# Fitting a nanobody to a CdiI immunity protein

The target was a CdiI immunity protein domain-containing protein from Micrococcales, and the binder was a 117-residue nanobody. The site spanned a partly aromatic helical surface and nearby loops, with acidic residues in both.

Target sequence: MGERHGKSRPRREDPISYFGAAYFHQDYDLEASEPLGVVRNFAGSVNEETISSLRREIVRLLADAQDEDALAHRWINEADSYYDPRDDGISLRDWFESVVRVLDGRE

Starting nanobody: QVQLVESGGGLVQAGDSLRLSCAASGRTDDVHAMGWFRQAPGKERERVASIFLGFGHTDYADSVKGRFTISRDNAKRTLYLQMNTLKPEDTAVYYCAAYAFRRKSYWGQGTQVTVSS

Predicted starting complex, target first:
Amino acid sequence: MGERHGKSRPRREDPISYFGAAYFHQDYDLEASEPLGVVRNFAGSVNEETISSLRREIVRLLADAQDEDALAHRWINEADSYYDPRDDGISLRDWFESVVRVLDGRE
Amino acid sequence: QVQLVESGGGLVQAGDSLRLSCAASGRTDDVHAMGWFRQAPGKERERVASIFLGFGHTDYADSVKGRFTISRDNAKRTLYLQMNTLKPEDTAVYYCAAYAFRRKSYWGQGTQVTVSS
């Protein structure tokens, strides 16, 4: 019976999946008063390379996704986000576009 | 499974400093965020400080900025909260929390901090 060697790293290394899991965790609503506040906290505290990496992946996702279900699958099911924008009446596309605006410093 | 144990609380005077520790044990490799939260009697739990391990990001509630510092010693698997210039309104039970992949979260039992005027 063998031990798994060196396999302690998280499997969700892409920027969107990590962002959803780490920042929109079970208690994300204690991190800020609204969901975009979580994004603003991130954007105000991390380096430009990290911001650019996340932004680029979101833009790619928006260009590639066929419909709202594909976007929701990516954000909820793949990234394990505890925040579903649809509960606020916000489409996933509008949500991701708002995230990009915050990352761009436009709100 | 991850177990979290807080220590370092106590009764201090306004203006004093304290350092809280949160010793983590078990399978900590999947943890991607940790934080300190506090709750005073009759109030809702509030975030004090957060650390997001993948991006190296720390963040603080406005009420503690410049006075409190969150840090982590990976070798000891211990999260710290350095609390300087304590005020009576900092009185609360302080909790350590950890968030891991596969939607897992863990909380410690809490440690009491009481700041008298």

All structures and binding effects described here were computed rather than measured. Numbering is sequential along each chain, with no antibody scheme.

At the start, the binder's H32, F52 and F55 covered the target's Y18, A22 and Y23, while binder H57 hydrogen-bonded to target Y23 and S45. The binder's R47, Y99 and R103 met the target's E31, D27 and D80, respectively.

## CDR2 and the flanking CDR3 contacts

Step 1 combined L53->G and H57->R, and the variant's predicted affinity for the target decreased sharply. Binder L53 had only grazed target Y18, whereas H57 had fitted against target Y23, S45 and V46. A long, charged arginine may have suited that space poorly, and glycine may have loosened the loop, but no reliable pose emerged to test either idea.

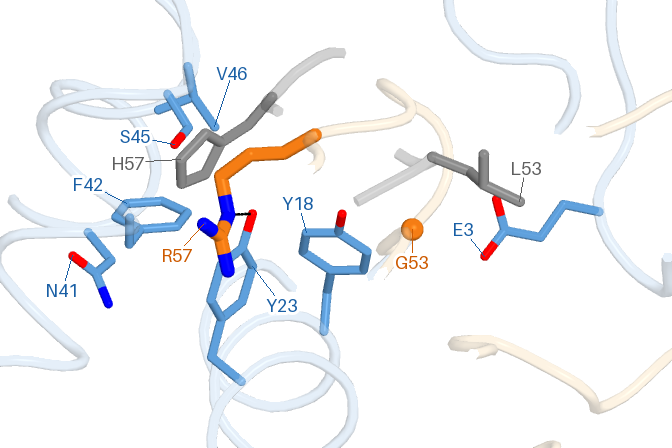
H57->R and L53->G near target Y18, Y23 and S45, with old side chains in gray, new ones in orange and target residues in blue. Here and below, any dashes link polar atoms that lie close in one sampled model; the text goes by what most predictions agree on, which may be fewer bonds.

Step 2, F55->W with K104->F, gave a large computed loss in affinity. Binder F55 had nestled among target Y18, Y23, F42 and T50, while K104 had hardly reached target Q26. The variant could not be placed with confidence, so crowding by the larger indole remained a guess.

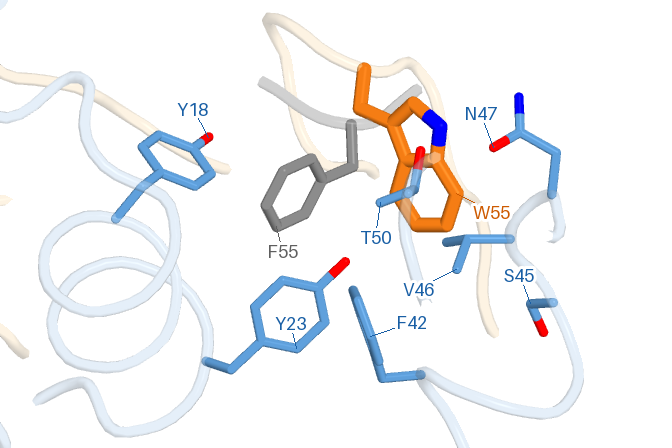
F55->W laid onto the earlier design's pose, among target Y18, Y23, F42 and T50.

In step 3, the G54->L and R103->K variant was predicted to bind much like the current lead, still the starting design, and was not kept. Leucine rested on target Y18, where glycine had made a backbone hydrogen bond. Lysine kept the positive charge but lost arginine's salt bridge to target D80 and its bond to the I76 backbone. Binder F55 also left target Y23 and F42, so gains and losses may have cancelled.

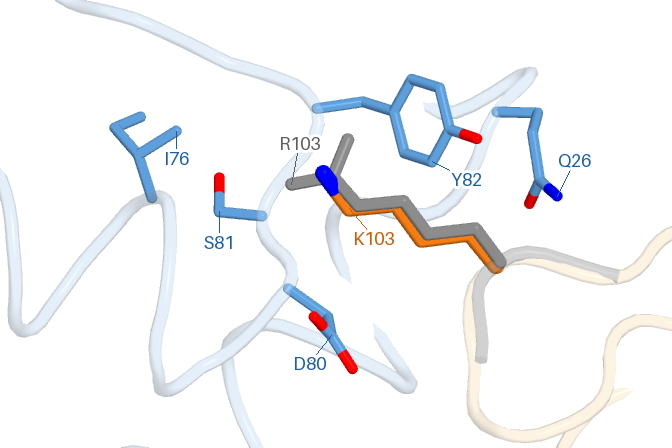
R103->K beside target I76, D80 and Y82.

With F52->I and H57->Y in step 4, the binder was expected to grip the target far worse. No trustworthy pose was found. Isoleucine removed the flat ring that had covered target A22 and Y23, and tyrosine was perhaps too long to reproduce histidine's hydrogen bonds.

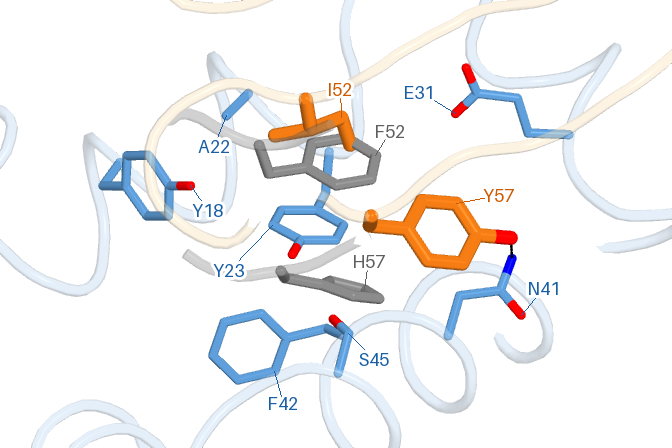
H57->Y and F52->I near target A22, Y23 and S45.

Judged against the current lead, F55->H and Y99->A in step 5 conferred greatly diminished predicted binding. Histidine made a hydrophobic contact residue more polar, and alanine removed the side chain that had lain along target H25, Q26 and D27 and hydrogen-bonded to D27. Either could have mattered, and the new pose was too uncertain to interpret.

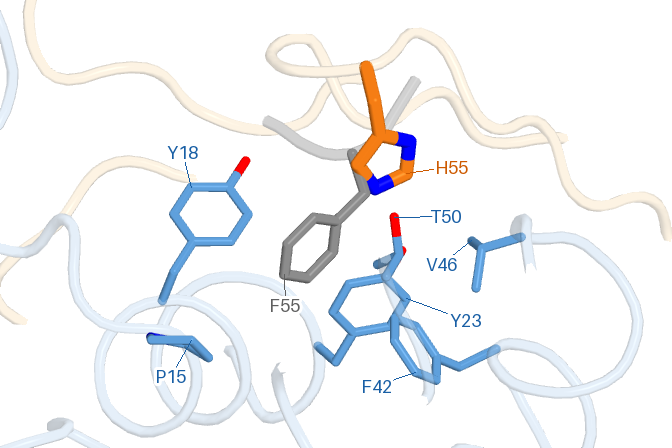
F55->H superimposed on the earlier design's pose, with target Y18, Y23 and F42.

Step 6 paired L53->I with G54->L, and modelled affinity increased. Binder I53 gained a backbone hydrogen bond to target Y18, while L54 kept glycine's backbone bond and added packing against the same tyrosine. Since G54->L had brought no net gain in step 3, its value may have depended on the accompanying replacement, with β-branched isoleucine perhaps steadying the loop. This variant became the current lead.

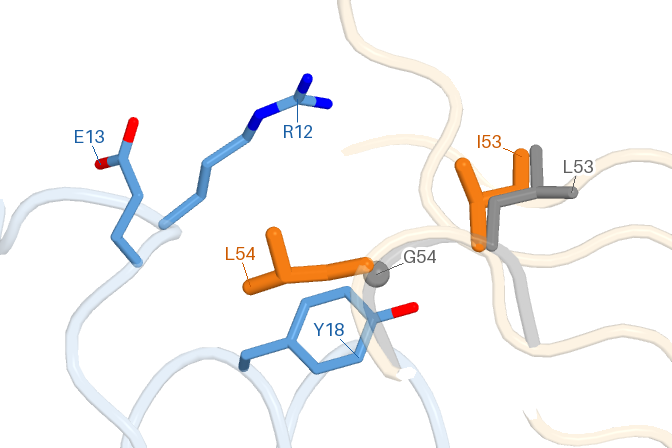
G54->L and L53->I beside target R12 and Y18.

Step 7, H57->W with D59->L, produced a steep loss in predicted affinity. Tryptophan touched target S45, V46 and T50 but lacked histidine's hydrogen bonds to Y23 and S45. Leucine likewise stayed against target N41 without aspartate's hydrogen bond, and binder F55 lost target Y18 and F42. Hydrophobic bulk seemed a poor substitute for well-aimed polar groups.

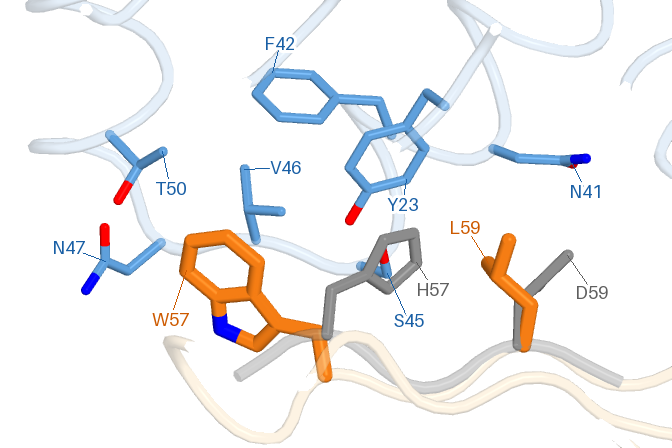
H57->W and D59->L with target Y23, N41 and S45.

## The three CDRs around the target's helical face

In step 8, the D29->L and F55->H variant was computed to bind more weakly. Binder D29 had only brushed target R12, and leucine found no lasting partner. Histidine at 55 kept target Y18 and T50 and reached V46, but gave up Y23 and F42, suggesting that this aromatic patch preferred a less polar ring.

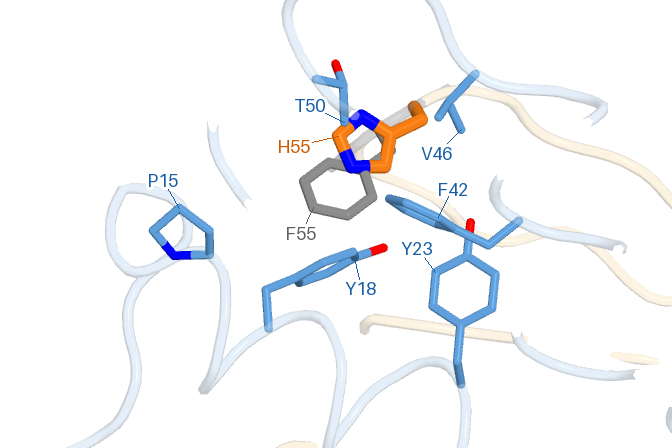
F55->H among target Y18, Y23, F42 and V46.

With Y99->L and R103->A in step 9, the binder's modelled grip was much worse. Leucine could not supply tyrosine's hydrogen bond to target D27, nor alanine the salt bridge to target D80. This plausibly left CDR3 unanchored, although there was no dependable pose to inspect.

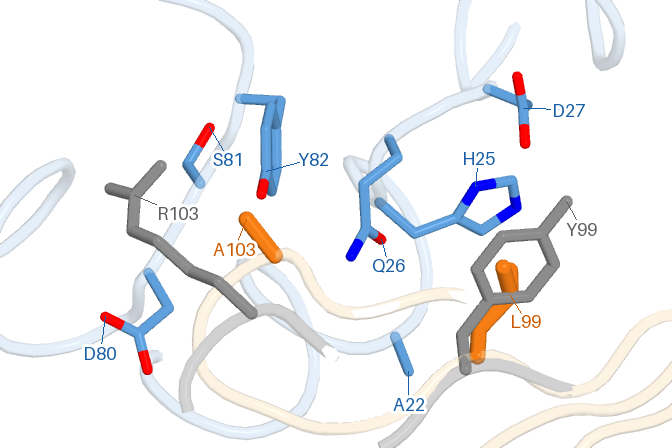
R103->A and Y99->L laid onto the earlier design's pose, near target H25, D27, D80 and Y82.

Against the current lead, H32->N and F101->S in step 10 conferred improved predicted binding. Asparagine preserved the backbone bond to target Y18 and packing on Y18 and A22, while serine gave up phenylalanine's contacts with target R12 and A21. These local changes did not explain the gain. Elsewhere, binder F55 reached target P15 and the backbone of binder R102 bonded to target D80, so the smaller residues may have let the loops settle. Both replacements were carried forward.

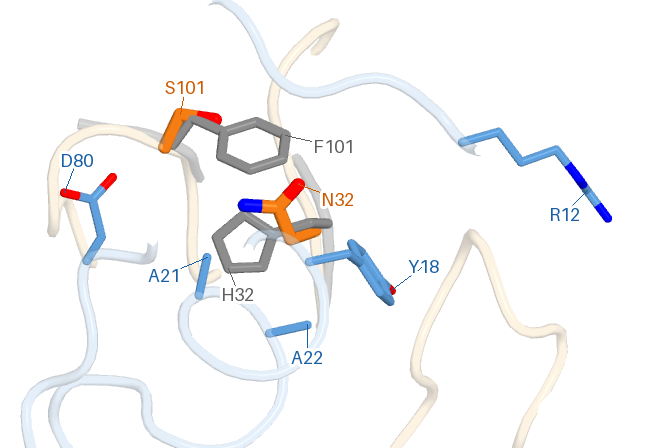
H32->N and F101->S near target R12, Y18, A21 and A22.

Step 11 introduced L54->P and H57->I, and computed affinity fell a long way. Proline, which has no backbone NH, lost leucine's hydrogen bond to target Y18 as well as its contact with R12. Isoleucine could not hydrogen-bond to target Y23, and binder N32 also came away from target Y18, suggesting a disturbance beyond CDR2.

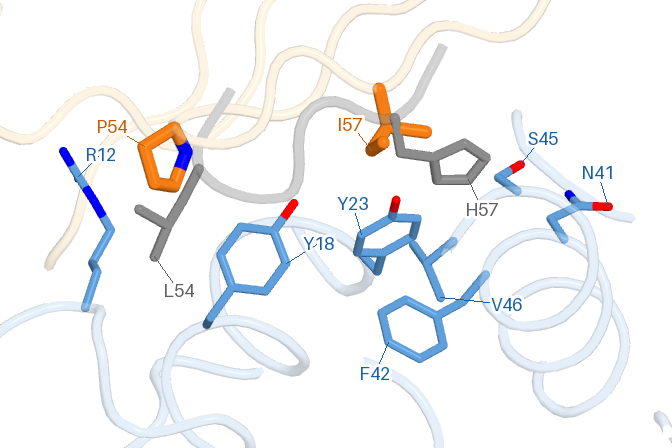
H57->I and L54->P with target R12, Y18, Y23 and S45.

Step 12, F52->Y with R102->G, registered a loss in predicted affinity. Tyrosine still covered target A22 and Y23 and added a hydrogen bond to E31, while glycine retained the backbone bond to target D80. The contacts offered no clear cause, though burying a hydroxyl or making CDR3 more flexible might have carried a cost.

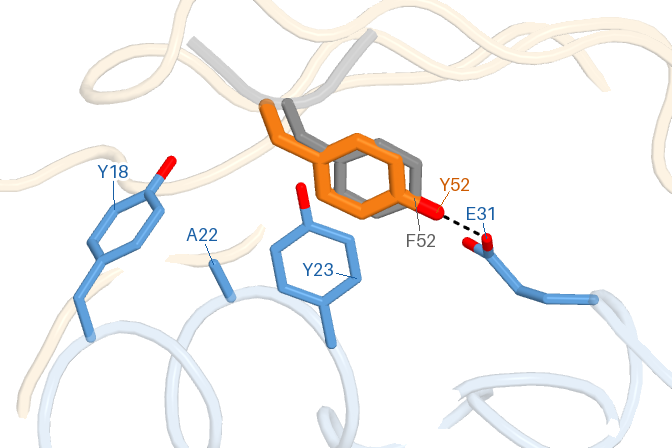
F52->Y beside target A22, Y23 and E31.

In step 13, the N32->L and F55->Y variant was predicted to bind more strongly. Leucine kept asparagine's contacts and extended to target P10 and A21, nonpolar partners suited to an aliphatic side chain. Tyrosine held target Y18, F42 and T50, trading P15 and Y23 for V46. Binder D29 and D30 also engaged target R9. Broader CDR1 contact was a plausible cause, but neither replacement was tested alone. The pair joined the current lead.

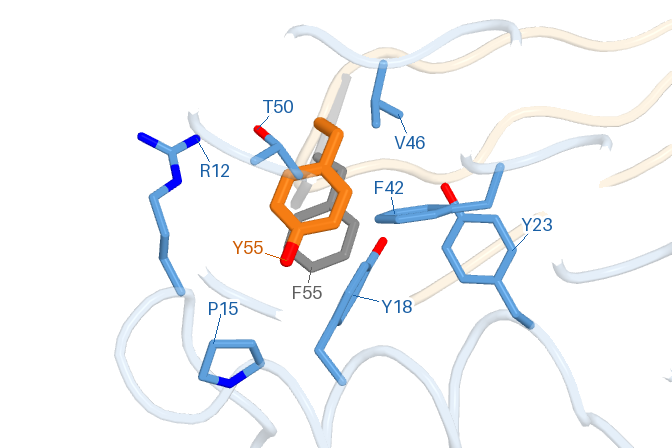
F55->Y among target Y18, F42, V46 and T50.

## The aromatic patch and its polar rim

With H57->L and T58->S in step 14, the binder was modelled as gripping far less well. Leucine retained only target V46, losing the hydrogen bonds to Y23 and S45, and serine lost threonine's faint touch on target S45. The pose shifted and CDR1 released target R9 and P10, consistent with H57 helping to position the binder.

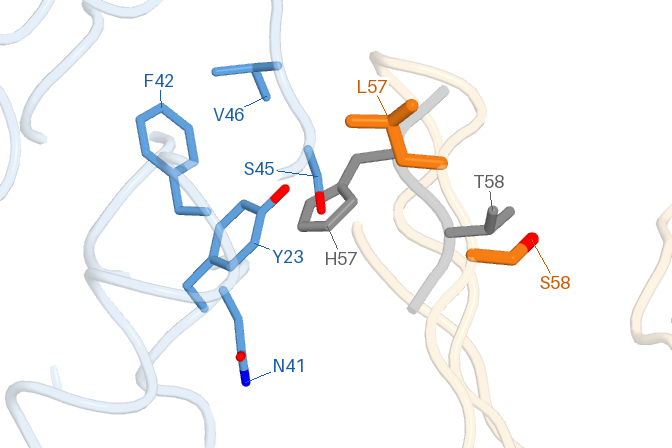
H57->L and T58->S near target Y23, S45 and V46.

Relative to the current lead, R27->T and Y55->R in step 15 conferred much weaker computed binding. Threonine removed a positive charge close to target K7, in principle a relief. However, arginine at 55 merely skimmed target Y18 and T50, and the loss of tyrosine's packing probably outweighed any benefit.

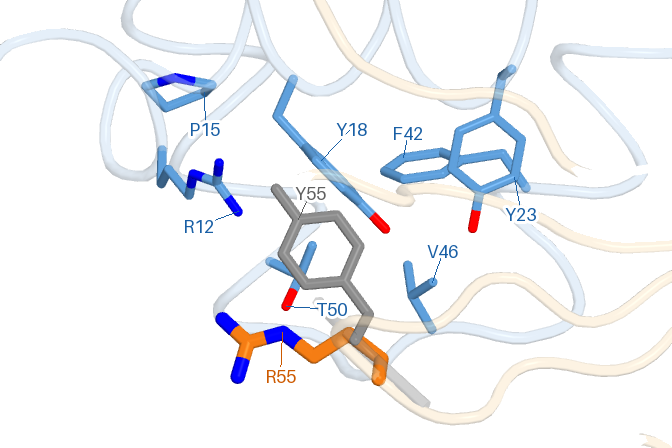
Y55->R with target Y18, F42, V46 and T50.

Step 16 made A33->T and Y99->D, and expected affinity decreased greatly. Binder A33 had scarcely met target A22. Aspartate at 99 put a negative charge where tyrosine had bonded to target D27, making repulsion plausible, but the variant's placement was too doubtful to confirm it.

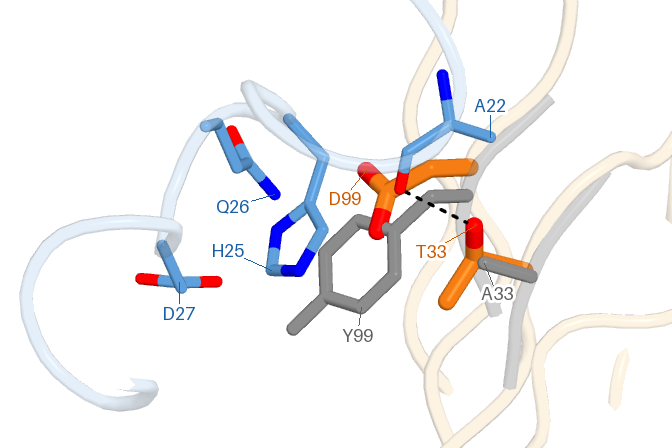
Y99->D and A33->T near target A22, H25 and D27.

Step 17, F52->V with H57->F, brought a large predicted loss in affinity. Valine exchanged target A22 for Y18 while keeping Y23. Phenylalanine still lay against target Y23 and S45 but could not hydrogen-bond to them, which suggested that a ring alone was insufficient at binder position 57.

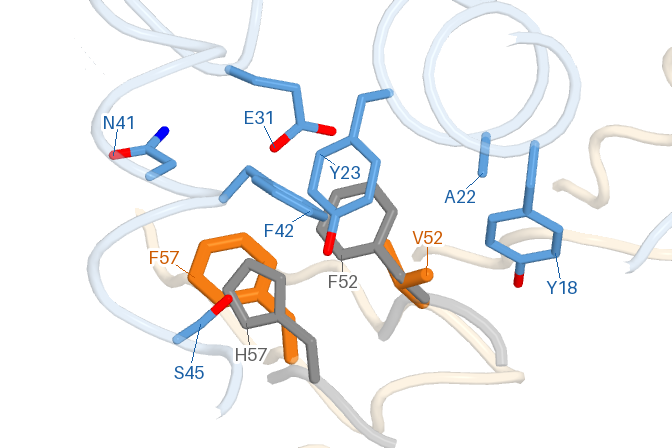
H57->F and F52->V beside target A22, Y23, N41 and S45.

In step 18, the S50->T and D59->R variant was computed to bind far more weakly. Threonine maintained the hydrogen bond to target E31, and arginine the one to target N41, so local contacts left the result unexplained. Added bulk or the reversed charge may have disturbed the fit, as CDR1 again lost target R9 and P10.

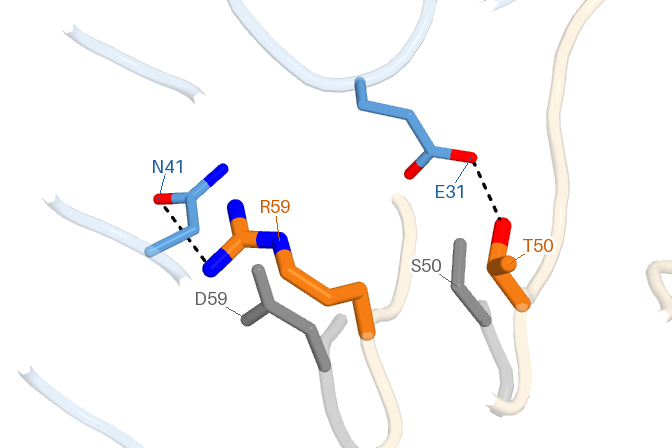
D59->R and S50->T with target E31 and N41.

With Y55->F and T58->I in step 19, the binder's predicted grip was about the same, and the current lead stayed. Phenylalanine regained target P15 and Y23 in place of V46, while isoleucine, like threonine, only grazed target S45. CDR1 lost target R9 as binder W107 gained target D27. The tyrosine hydroxyl and the R9 contacts therefore appeared replaceable.

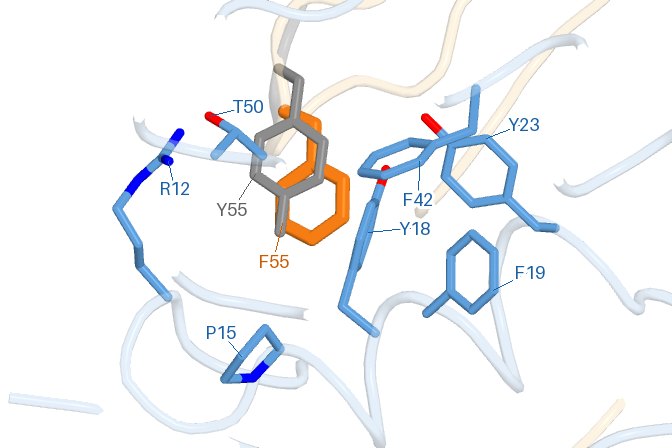
Y55->F among target P15, Y18, Y23 and F42.

## The whole interface

The best design came from step 13 and carried H32->L, L53->I, G54->L, F55->Y and F101->S. It was predicted to bind far better than the start, with a confidently modelled interface.

Final nanobody: QVQLVESGGGLVQAGDSLRLSCAASGRTDDVLAMGWFRQAPGKERERVASIFILYGHTDYADSVKGRFTISRDNAKRTLYLQMNTLKPEDTAVYYCAAYASRRKSYWGQGTQVTVSS

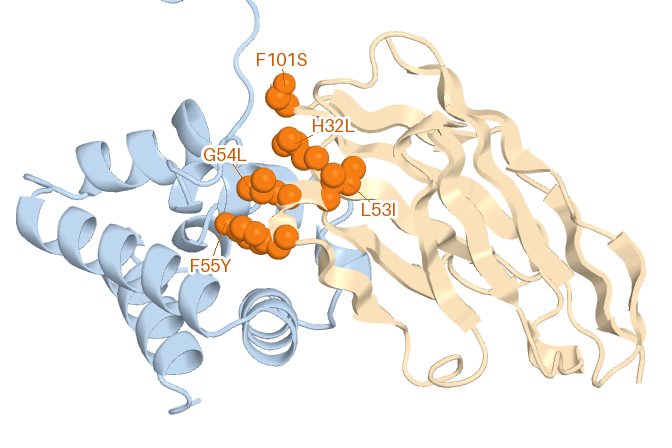
The whole final complex, with the target in pale blue, the binder in pale orange and side chains that differ from the start as orange spheres.

The predictions favored a binder that covered the target's Y18, A22, Y23 and F42 with largely hydrophobic side chains: leucine at 32 and 54, phenylalanine at 52, and phenylalanine or tyrosine at 55. Backbone hydrogen bonds from binder L32, I53 and L54 also held target Y18.

Around that core, they favored specific polar partners. Binder H57 bonded to target Y23 and S45, and every variant that replaced it fared far worse. The best design also kept binder R47 and S50 at target E31, D59 at target N41, Y99 at target D27 and R103 near target D80 and Y82. A small serine sufficed at binder position 101.

Because replacements came in pairs, individual preferences remained inferences. On the binder, the predictions argued against histidine, arginine or tryptophan at 55, aliphatic residues or tyrosine at 52, proline at 54, leucine or arginine at 59, and giving up the hydrogen-bonding rings at 57 and 99.